Biochemist: What is the target, and where does the binder meet it?

Structural biologist: It is a bacteriophage protein, or possibly one domain of it. An antibody Fv sits against a helix and the neighbouring loops and strands. None of these binders has been made or assayed, so every structure and outcome is a prediction.

Biochemist: Here is the target sequence: MQTETFSEYRSCAIRTVVTTEEDGRYTAAAIVADRDGETRTLGVEGNFAESDEARDRAMELAIAWIQQRSIVSERCVRHA

And here is the starting Fv: VH: QITLKESGPTLVKPTQTLTLTCTVSGFSLSSENVHWIRQPPGKALEWLGVILLRGSTYYNAAFMSRLTITKDNSKNQVVLTMNNMDPVDTATYYCARPLDEGDFERYWGQGTLVTVSS VL: DIQMTQSPSSLSASVGDRVTITCKASQDIDDYLAWYQQKPGKAPKLLIYDADSLQTGVPDRFSGSGYGTDFTFTISSLQPEDIATYFCQQKYDIKLTFGQGTKLEIK

Here is the predicted structure of the unmutated complex.
């Protein structure tokens, strides 16, 4: 079973996806979109006992990736 | 003003554990990630790892078996621990924030040379 | 982990020369590549981000280009103060990696 959460950070759309595994543990990924419609899927390493923790780790990873991308635009836009 | 400063021992014996502390100022560890990077004398930069806002860590695969990064947001400290040091680990160790906000020279610490020898 | 292969490893040129350094990524990294300058005894200084964007305060003789796996860094007219080691860094993955560097010397 998968659950999704939609958020925004510095004008970048973030979708977190939490998957319930067969053993009852959770895995997560974040999908970050930019202005051009390009997306990046970021997989969270490991698995978690709680779905909220898995989601939070995916959000954390998405924010980290956005922070690495560009300082001039803390938004999800390409420079002209 | 954003600053990062590395502190810890400058001489370590082989097999000992290295502990370095990065003390940050001018930003919050709850809002920015911190990386550890090293440079052996005369060699390329090596990325060691990063600690994220909630404490998740990602490590260079070559070091992950002996590397731990932790932080204390209230103390503005990020701590690198590297076990089983060897003379090949002699390097200048930096903590860094990869975002470029204004004067980007302040996004890297000054670095600390750690020498590993008997 | 993503590998960055940089060439040449060293380069000697005269003041006023055009200098070109390349980086190749082991996989597609879009334009998530930075170029740094490092002078002896100092931490690296960012020159170019997003493959082709000039950092504030950096002279416009520095430029970058590329997308995907092949990237180029250019100094249009070499100045004496450009003696340094230059290297690329991919920012596509959360696990950062650096090129091995190019030592630039003035003849």

How do we tell the residues apart?

Structural biologist: Binder residues carry HC for the heavy chain or LC for the light chain, numbered sequentially along each. Residues without a prefix are the target's. Each mutant is built on the best design so far, the reference, and compared with it.

Biochemist: Does HC Arg54Glu make the binder stickier to the target?

Structural biologist: No, it is predicted to be far less sticky, so the reference stands. HC Arg54, in CDR-H2, lies against Asp56 and Glu60, forms a salt bridge with Asp56, and makes backbone hydrogen bonds to Arg57 and Glu60. The mutant cannot be placed reliably. Glutamate probably sacrifices packing while bringing negative charge to an acidic patch.

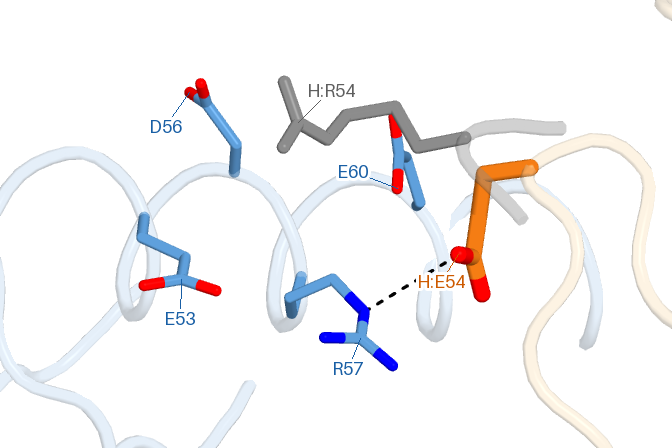
HC Arg54Glu, with the old side chain gray, the new one orange, and the target's Glu53, Asp56, Arg57 and Glu60 blue. Throughout, dashed lines are the polar contacts of just the one model drawn; the text follows the consensus of the predictions, so the two can differ.

Biochemist: Suppose LC Asp50Gln is present. Is this a poorer binder?

Structural biologist: No, it is modelled as about as good as before. In CDR-L2, the aspartate only grazes Arg69, and the glutamine only grazes Ser73, Glu74 and Arg75. Neither seems to contribute much, and the edit is not kept.

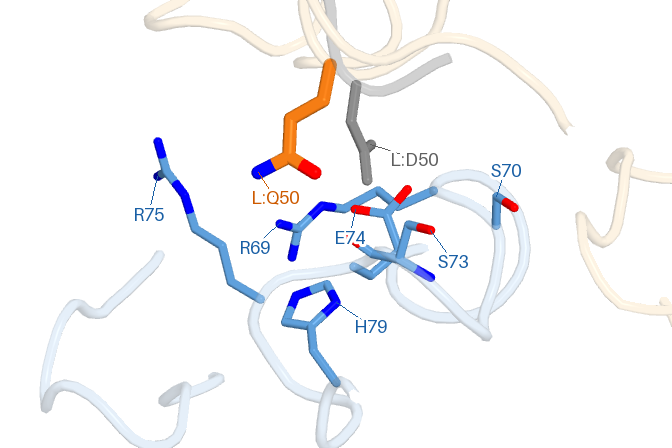
LC Asp50Gln with the target's Arg69, Ser73, Glu74 and Arg75.

Biochemist: If I leave LC Ile94Tyr off the panel, do I miss a better binder?

Structural biologist: No, predicted binding falls steeply. LC Ile94, in CDR-L3, rests on Leu61 and Ala64, a nonpolar patch on the helix. The mutant has no dependable bound arrangement, so I can only infer that a large ring with a hydroxyl fits badly there. Isoleucine stays.

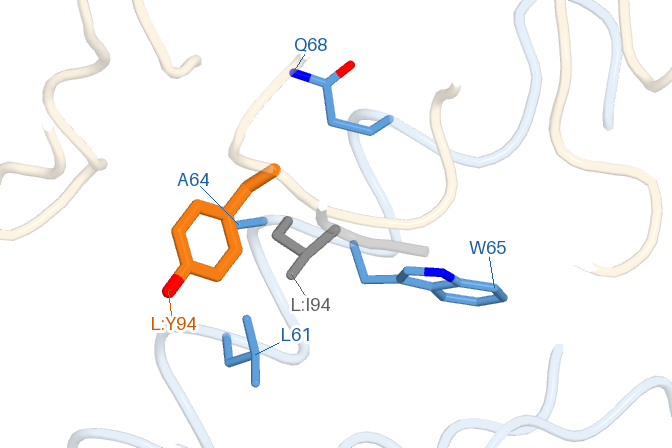
LC Ile94Tyr with the target's Leu61, Ala64, Trp65 and Gln68.

Biochemist: With LC Lys95Arg, does the binder become less sticky?

Structural biologist: No, it is predicted to be stickier and becomes the reference. Both side chains form a salt bridge from CDR-L3 to Glu45, but arginine's broad guanidinium group may meet the carboxylate at a better angle. Elsewhere, LC Lys91 gains a hydrogen bond to the backbone of Gln68. HC Leu52 loses its packing against Leu61, HC Tyr58 its packing against Glu45, and HC Ser56 its backbone hydrogen bond to Glu60, so the contacts give no simple explanation.

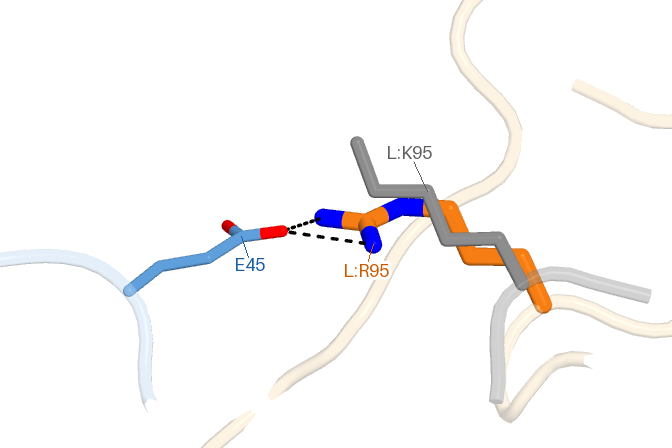
LC Lys95Arg with the target's Glu45.

Biochemist: Does HC Asn33Asp raise, lower or preserve binding?

Structural biologist: It greatly lowers computed binding and is set aside. HC Asn33, in CDR-H1, sits on Ala64 and makes both backbone and side-chain hydrogen bonds to Gln67. Aspartate keeps the Ala64 contact but loses those bonds. The LC Asp50 salt bridge with Arg35 also goes, although HC Leu52 regains Leu61 and HC Tyr58 regains Glu45. A likely cost is stripping water from a charged group beside nonpolar Ala64.

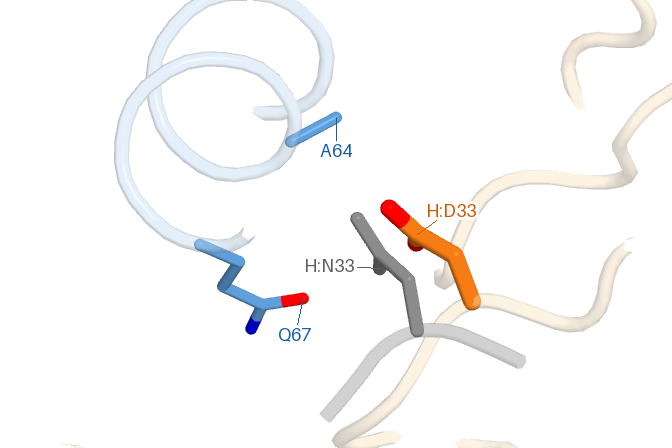
HC Asn33Asp with the target's Ala64 and Gln67.

Biochemist: Does HC Arg54Leu make it stickier?

Structural biologist: Yes, stickier in the prediction, and it joins LC Lys95Arg in the reference. Leucine gives up the Asp56 salt bridge but still lies against Asp56 and Glu60. The backbone hydrogen bond to Glu60 persists, one to Arg57 is added, and HC Leu52 settles onto Leu61. The salt bridge therefore looks dispensable. Even charged target residues have nonpolar carbons, and leucine may cover them well with a less flexible side chain.

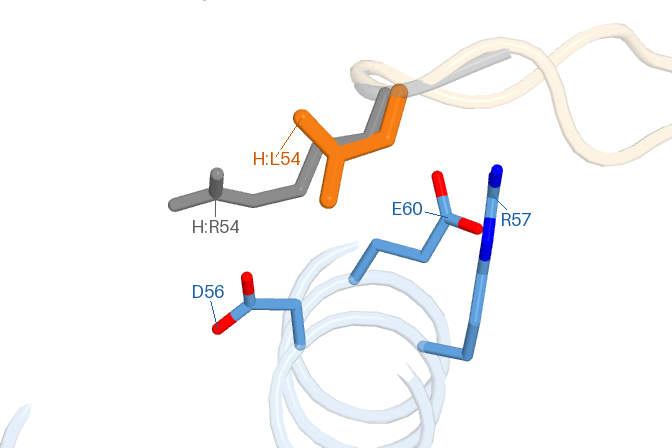
HC Arg54Leu with the target's Asp56, Arg57 and Glu60.

Biochemist: Suppose we have HC Leu54Asn. Does that give a poorer binder?

Structural biologist: Yes, a far poorer one is predicted, so leucine remains. The reference packs against Asp56 and Glu60 and bonds to Arg57 and Glu60, whereas the mutant finds no convincing placement. Asparagine is neutral and close to leucine in size, so charge repulsion cannot be the whole story here. Leucine and arginine both offer more hydrocarbon surface than asparagine or glutamate, which may be what matters.

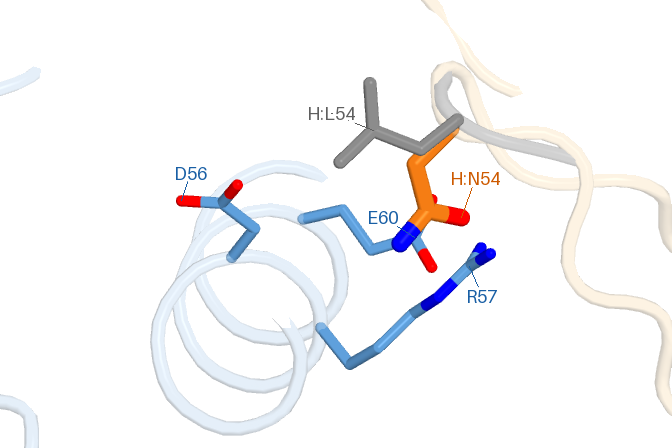
HC Leu54Asn, laid onto the reference's pose, with the target's Asp56, Arg57 and Glu60.

Biochemist: Would skipping HC Leu52Arg mean missing a better binder?

Structural biologist: No, expected binding drops sharply, and the reference holds. HC Leu52, in CDR-H2, nestles among Glu60, Leu61 and Ala64. How the mutant would sit is uncertain. Although Glu60 offers an opposite charge, a long, charged arginine probably suits the nonpolar surface of Leu61 and Ala64 poorly.

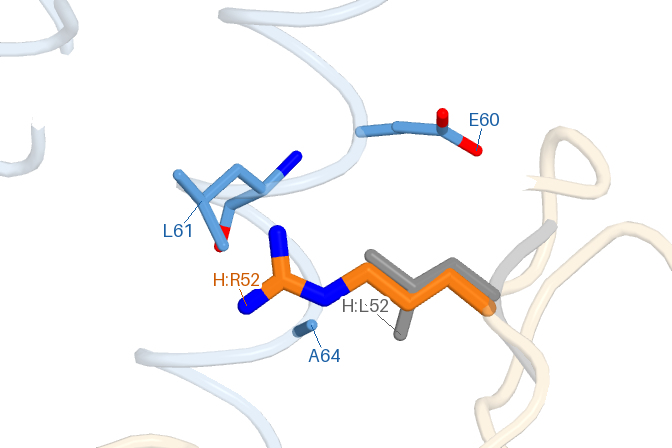
HC Leu52Arg, laid onto the reference's pose, with the target's Glu60, Leu61 and Ala64.

Biochemist: Is the LC Tyr32Asp mutant less sticky?

Structural biologist: No, it is modelled as about equally sticky, and tyrosine is retained. LC Tyr32, in CDR-L1, hydrogen-bonds to Asp34 and leans on Trp65 and Arg69. Aspartate replaces these contacts with salt bridges to Arg69 and Arg75. LC Asp31 also pairs with Arg75, and LC Asp30 no longer crowds the like-charged Glu38. Better electrostatics may offset the lost ring.

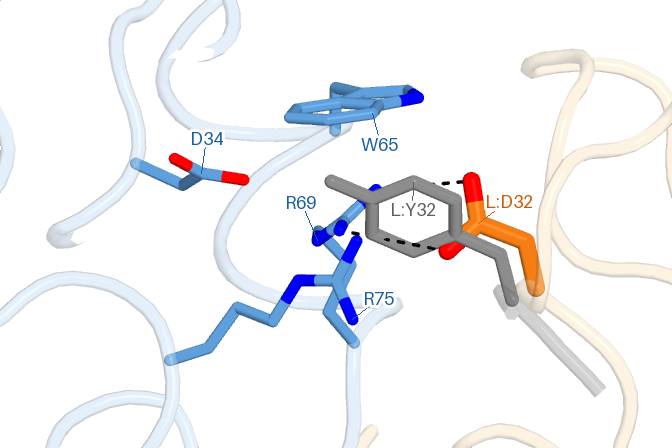
LC Tyr32Asp with the target's Asp34, Trp65, Arg69 and Arg75.

Biochemist: Tell me whether HC Pro98His raises, lowers or preserves binding.

Structural biologist: It roughly preserves predicted binding and is not adopted. The proline, in CDR-H3, presses on Gln67, which histidine hardly reaches. The binder shifts, losing the backbone hydrogen bond from HC Asn33 to Gln67 and gaining others to Glu60 from HC Leu53, HC Gly55 and HC Ser56. Those changes may cancel.

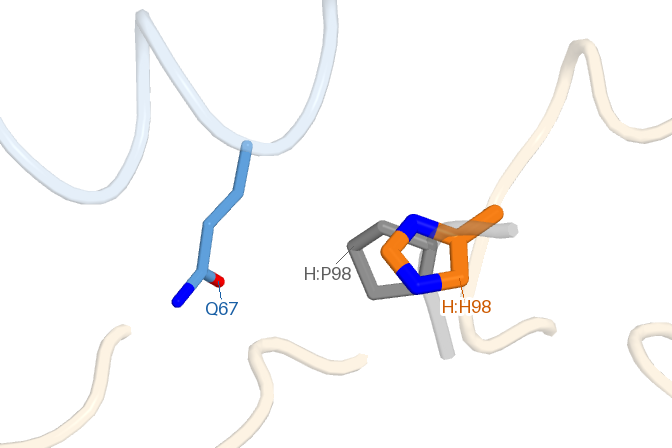
HC Pro98His with the target's Gln67.

Biochemist: Does LC Tyr32Asn make the binder stickier?

Structural biologist: No, about equally sticky by computation, so the reference is unchanged. The tyrosine's contacts with Asp34, Trp65 and Arg69 give way to a light brush with Arg69 and Arg75. LC Asp30 again escapes its closeness to Glu38. No new salt bridges compensate this time, which suggests that the ring adds little overall.

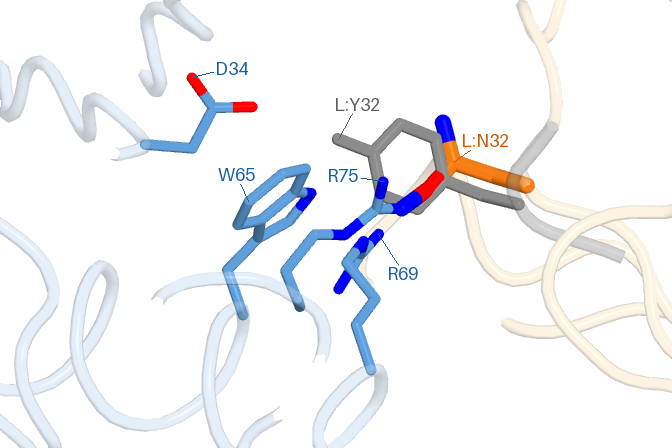
LC Tyr32Asn with the target's Asp34, Trp65, Arg69 and Arg75.

Biochemist: Suppose HC Asn33Ile is present. Is the binder poorer?

Structural biologist: No, it is predicted to be better, and the edit enters the reference. Isoleucine keeps the packing on Ala64 and the backbone hydrogen bond to Gln67 while losing the side-chain bond. HC Gly55 gains a backbone hydrogen bond to Glu60. With isoleucine ahead of asparagine and aspartate far behind, nonpolar contact at Ala64 appears more valuable than a side-chain bond to Gln67.

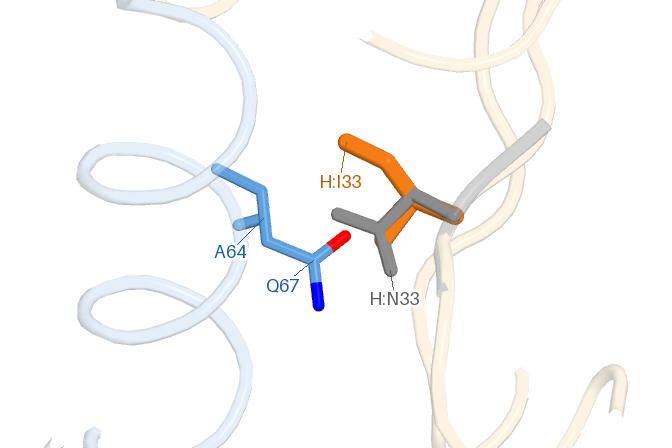
HC Asn33Ile with the target's Ala64 and Gln67.

Biochemist: If I pass over HC Glu101Ala, do I miss a better binder?

Structural biologist: No, it is expected to bind about the same, and glutamate stays. HC Glu101, in CDR-H3, rests against Val72, while alanine just skims Ile71. LC Asp50 picks up contact with Arg35. The Val72 contact seems either minor or easily compensated.

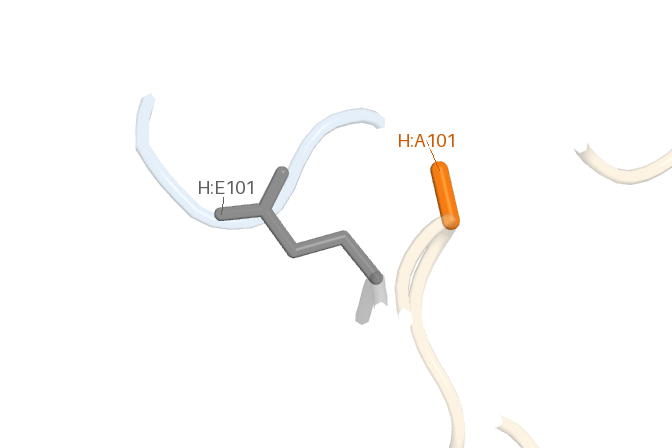
HC Glu101Ala, with the old binder laid onto the new pose and no target residue near enough to draw.

Biochemist: With HC Glu32Asn, does it become less sticky?

Structural biologist: No, predicted stickiness is about equal, and the edit is left out. This CDR-H1 glutamate forms a salt bridge with Arg10, whereas asparagine makes only glancing contact with Gln67. HC His35 gains a hydrogen bond to Gln68 as LC Lys91 loses its bond to that residue's backbone. The salt bridge may be worth little because water competes for both charges.

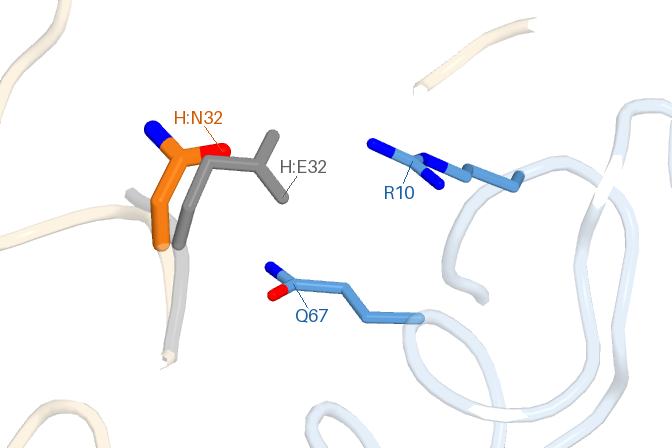
HC Glu32Asn with the target's Arg10 and Gln67.

Biochemist: Is binding raised, lowered or preserved by HC Asp100Tyr?

Structural biologist: It is more or less preserved in the model, so we keep the reference. HC Asp100, in CDR-H3, lies against Val72, and their backbones share a hydrogen bond. Tyrosine lies against Arg10 instead. HC Glu101 also leaves Val72, while HC Ile33 gains packing against Gln67. It looks like an even trade.

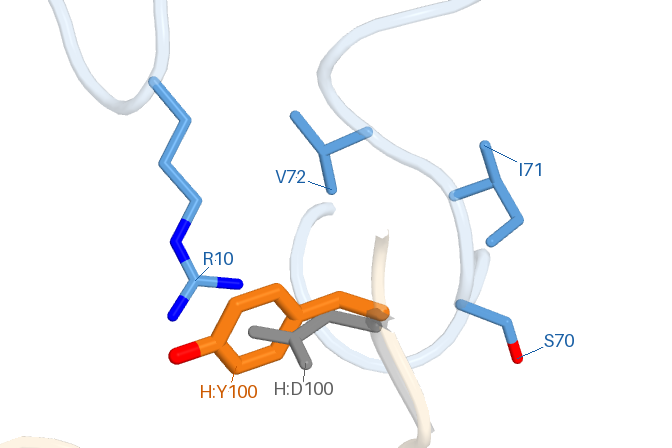
HC Asp100Tyr with the target's Arg10, Ser70, Ile71 and Val72.

Biochemist: Is the binder stickier with HC Leu99Asn?

Structural biologist: No, it is computed to be about as sticky, and leucine is retained. This CDR-H3 residue scarcely meets Ser70 and Ile71, and asparagine scarcely meets Ser70. HC Glu101 loses its Val72 contact. Polarity probably matters little for a side chain so lightly engaged.

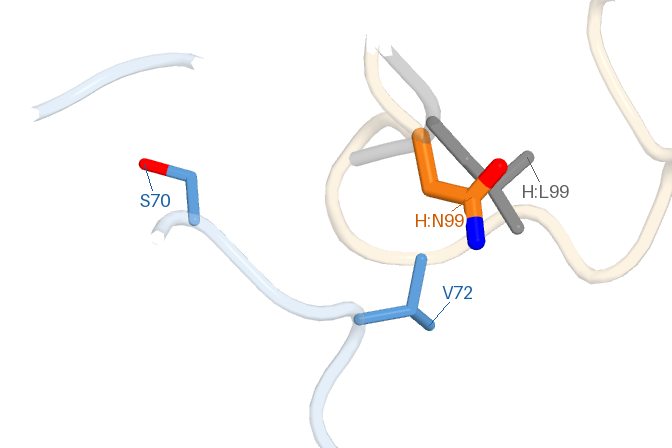
HC Leu99Asn with the target's Ser70 and Val72.

Biochemist: Suppose it carries HC Gly55Arg. Does it bind more poorly?

Structural biologist: No, about as well as before in the prediction, and glycine stays. Either residue makes the backbone hydrogen bond from CDR-H2 to Glu60, which may explain why so large a change is tolerated. LC Tyr49 gains contact with Val72, and LC Leu96 loses its packing against Gln68.

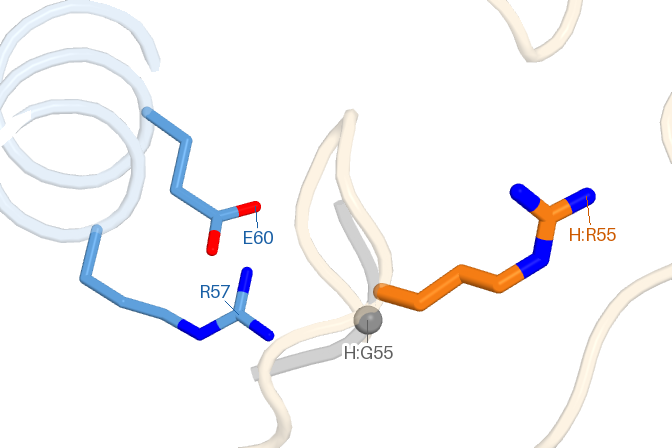
HC Gly55Arg with the target's Arg57 and Glu60.

Biochemist: Would omitting LC Tyr92Trp cost me a better binder?

Structural biologist: No, modelled binding is about the same, so the reference stands. Both aromatic residues, in CDR-L3, lie against Arg40 and make backbone hydrogen bonds to Arg40 and Trp65. LC Leu96 again loses its packing against Gln68. The larger ring seems to do the same job as the smaller one.

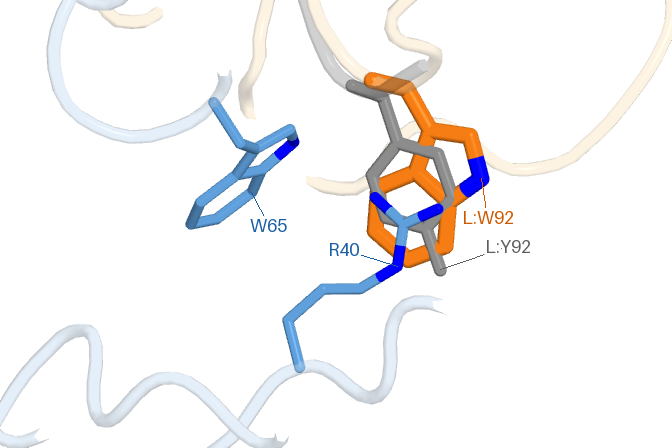
LC Tyr92Trp with the target's Arg40 and Trp65.

Biochemist: Which design is best overall?

Structural biologist: The one carrying HC Asn33Ile + HC Arg54Leu + LC Lys95Arg. It is predicted to bind far better than the starting Fv, and its interface is modelled with confidence.

Its sequence is: VH: QITLKESGPTLVKPTQTLTLTCTVSGFSLSSEIVHWIRQPPGKALEWLGVILLLGSTYYNAAFMSRLTITKDNSKNQVVLTMNNMDPVDTATYYCARPLDEGDFERYWGQGTLVTVSS VL: DIQMTQSPSSLSASVGDRVTITCKASQDIDDYLAWYQQKPGKAPKLLIYDADSLQTGVPDRFSGSGYGTDFTFTISSLQPEDIATYFCQQKYDIRLTFGQGTKLEIK

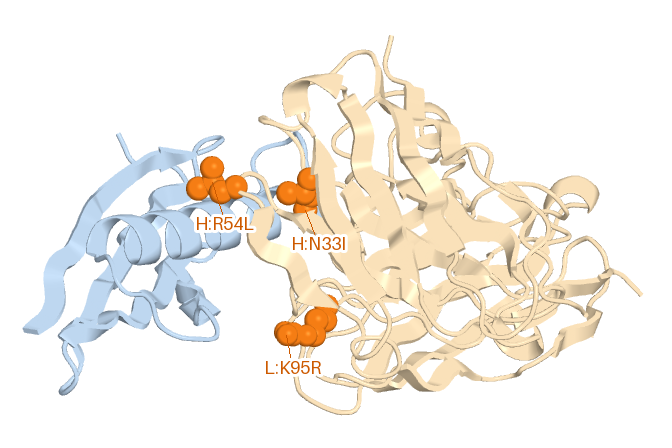
The whole final complex, with the target pale blue, the binder pale orange, and HC Ile33, HC Leu54 and LC Arg95 as orange spheres.

Biochemist: So what does this target want from a binder?

Structural biologist: The predictions favor branched, nonpolar side chains along its helix. HC Leu52 and LC Ile94 cover Leu61 and Ala64, HC Ile33 joins them at Ala64, and HC Leu54 lies across Asp56 and Glu60. Backbone hydrogen bonds to Arg57, Glu60, Gln67 and Gln68 surround that packing. Opposite Glu45, arginine is favored over lysine at LC position 95.

There is more freedom at LC positions 32 and 50 and HC positions 32, 55 and 98 through 101, where the replacements tried leave predicted binding about level. Either tyrosine or tryptophan serves at LC position 92.

The predictions disfavor charge near Ala64, whether aspartate at HC position 33 or arginine at HC position 52. They also disfavor glutamate or asparagine at HC position 54 and a bulky tyrosine at LC position 94. Along this helix, they favor a well-fitting aliphatic side chain even where a salt bridge or side-chain hydrogen bond is available.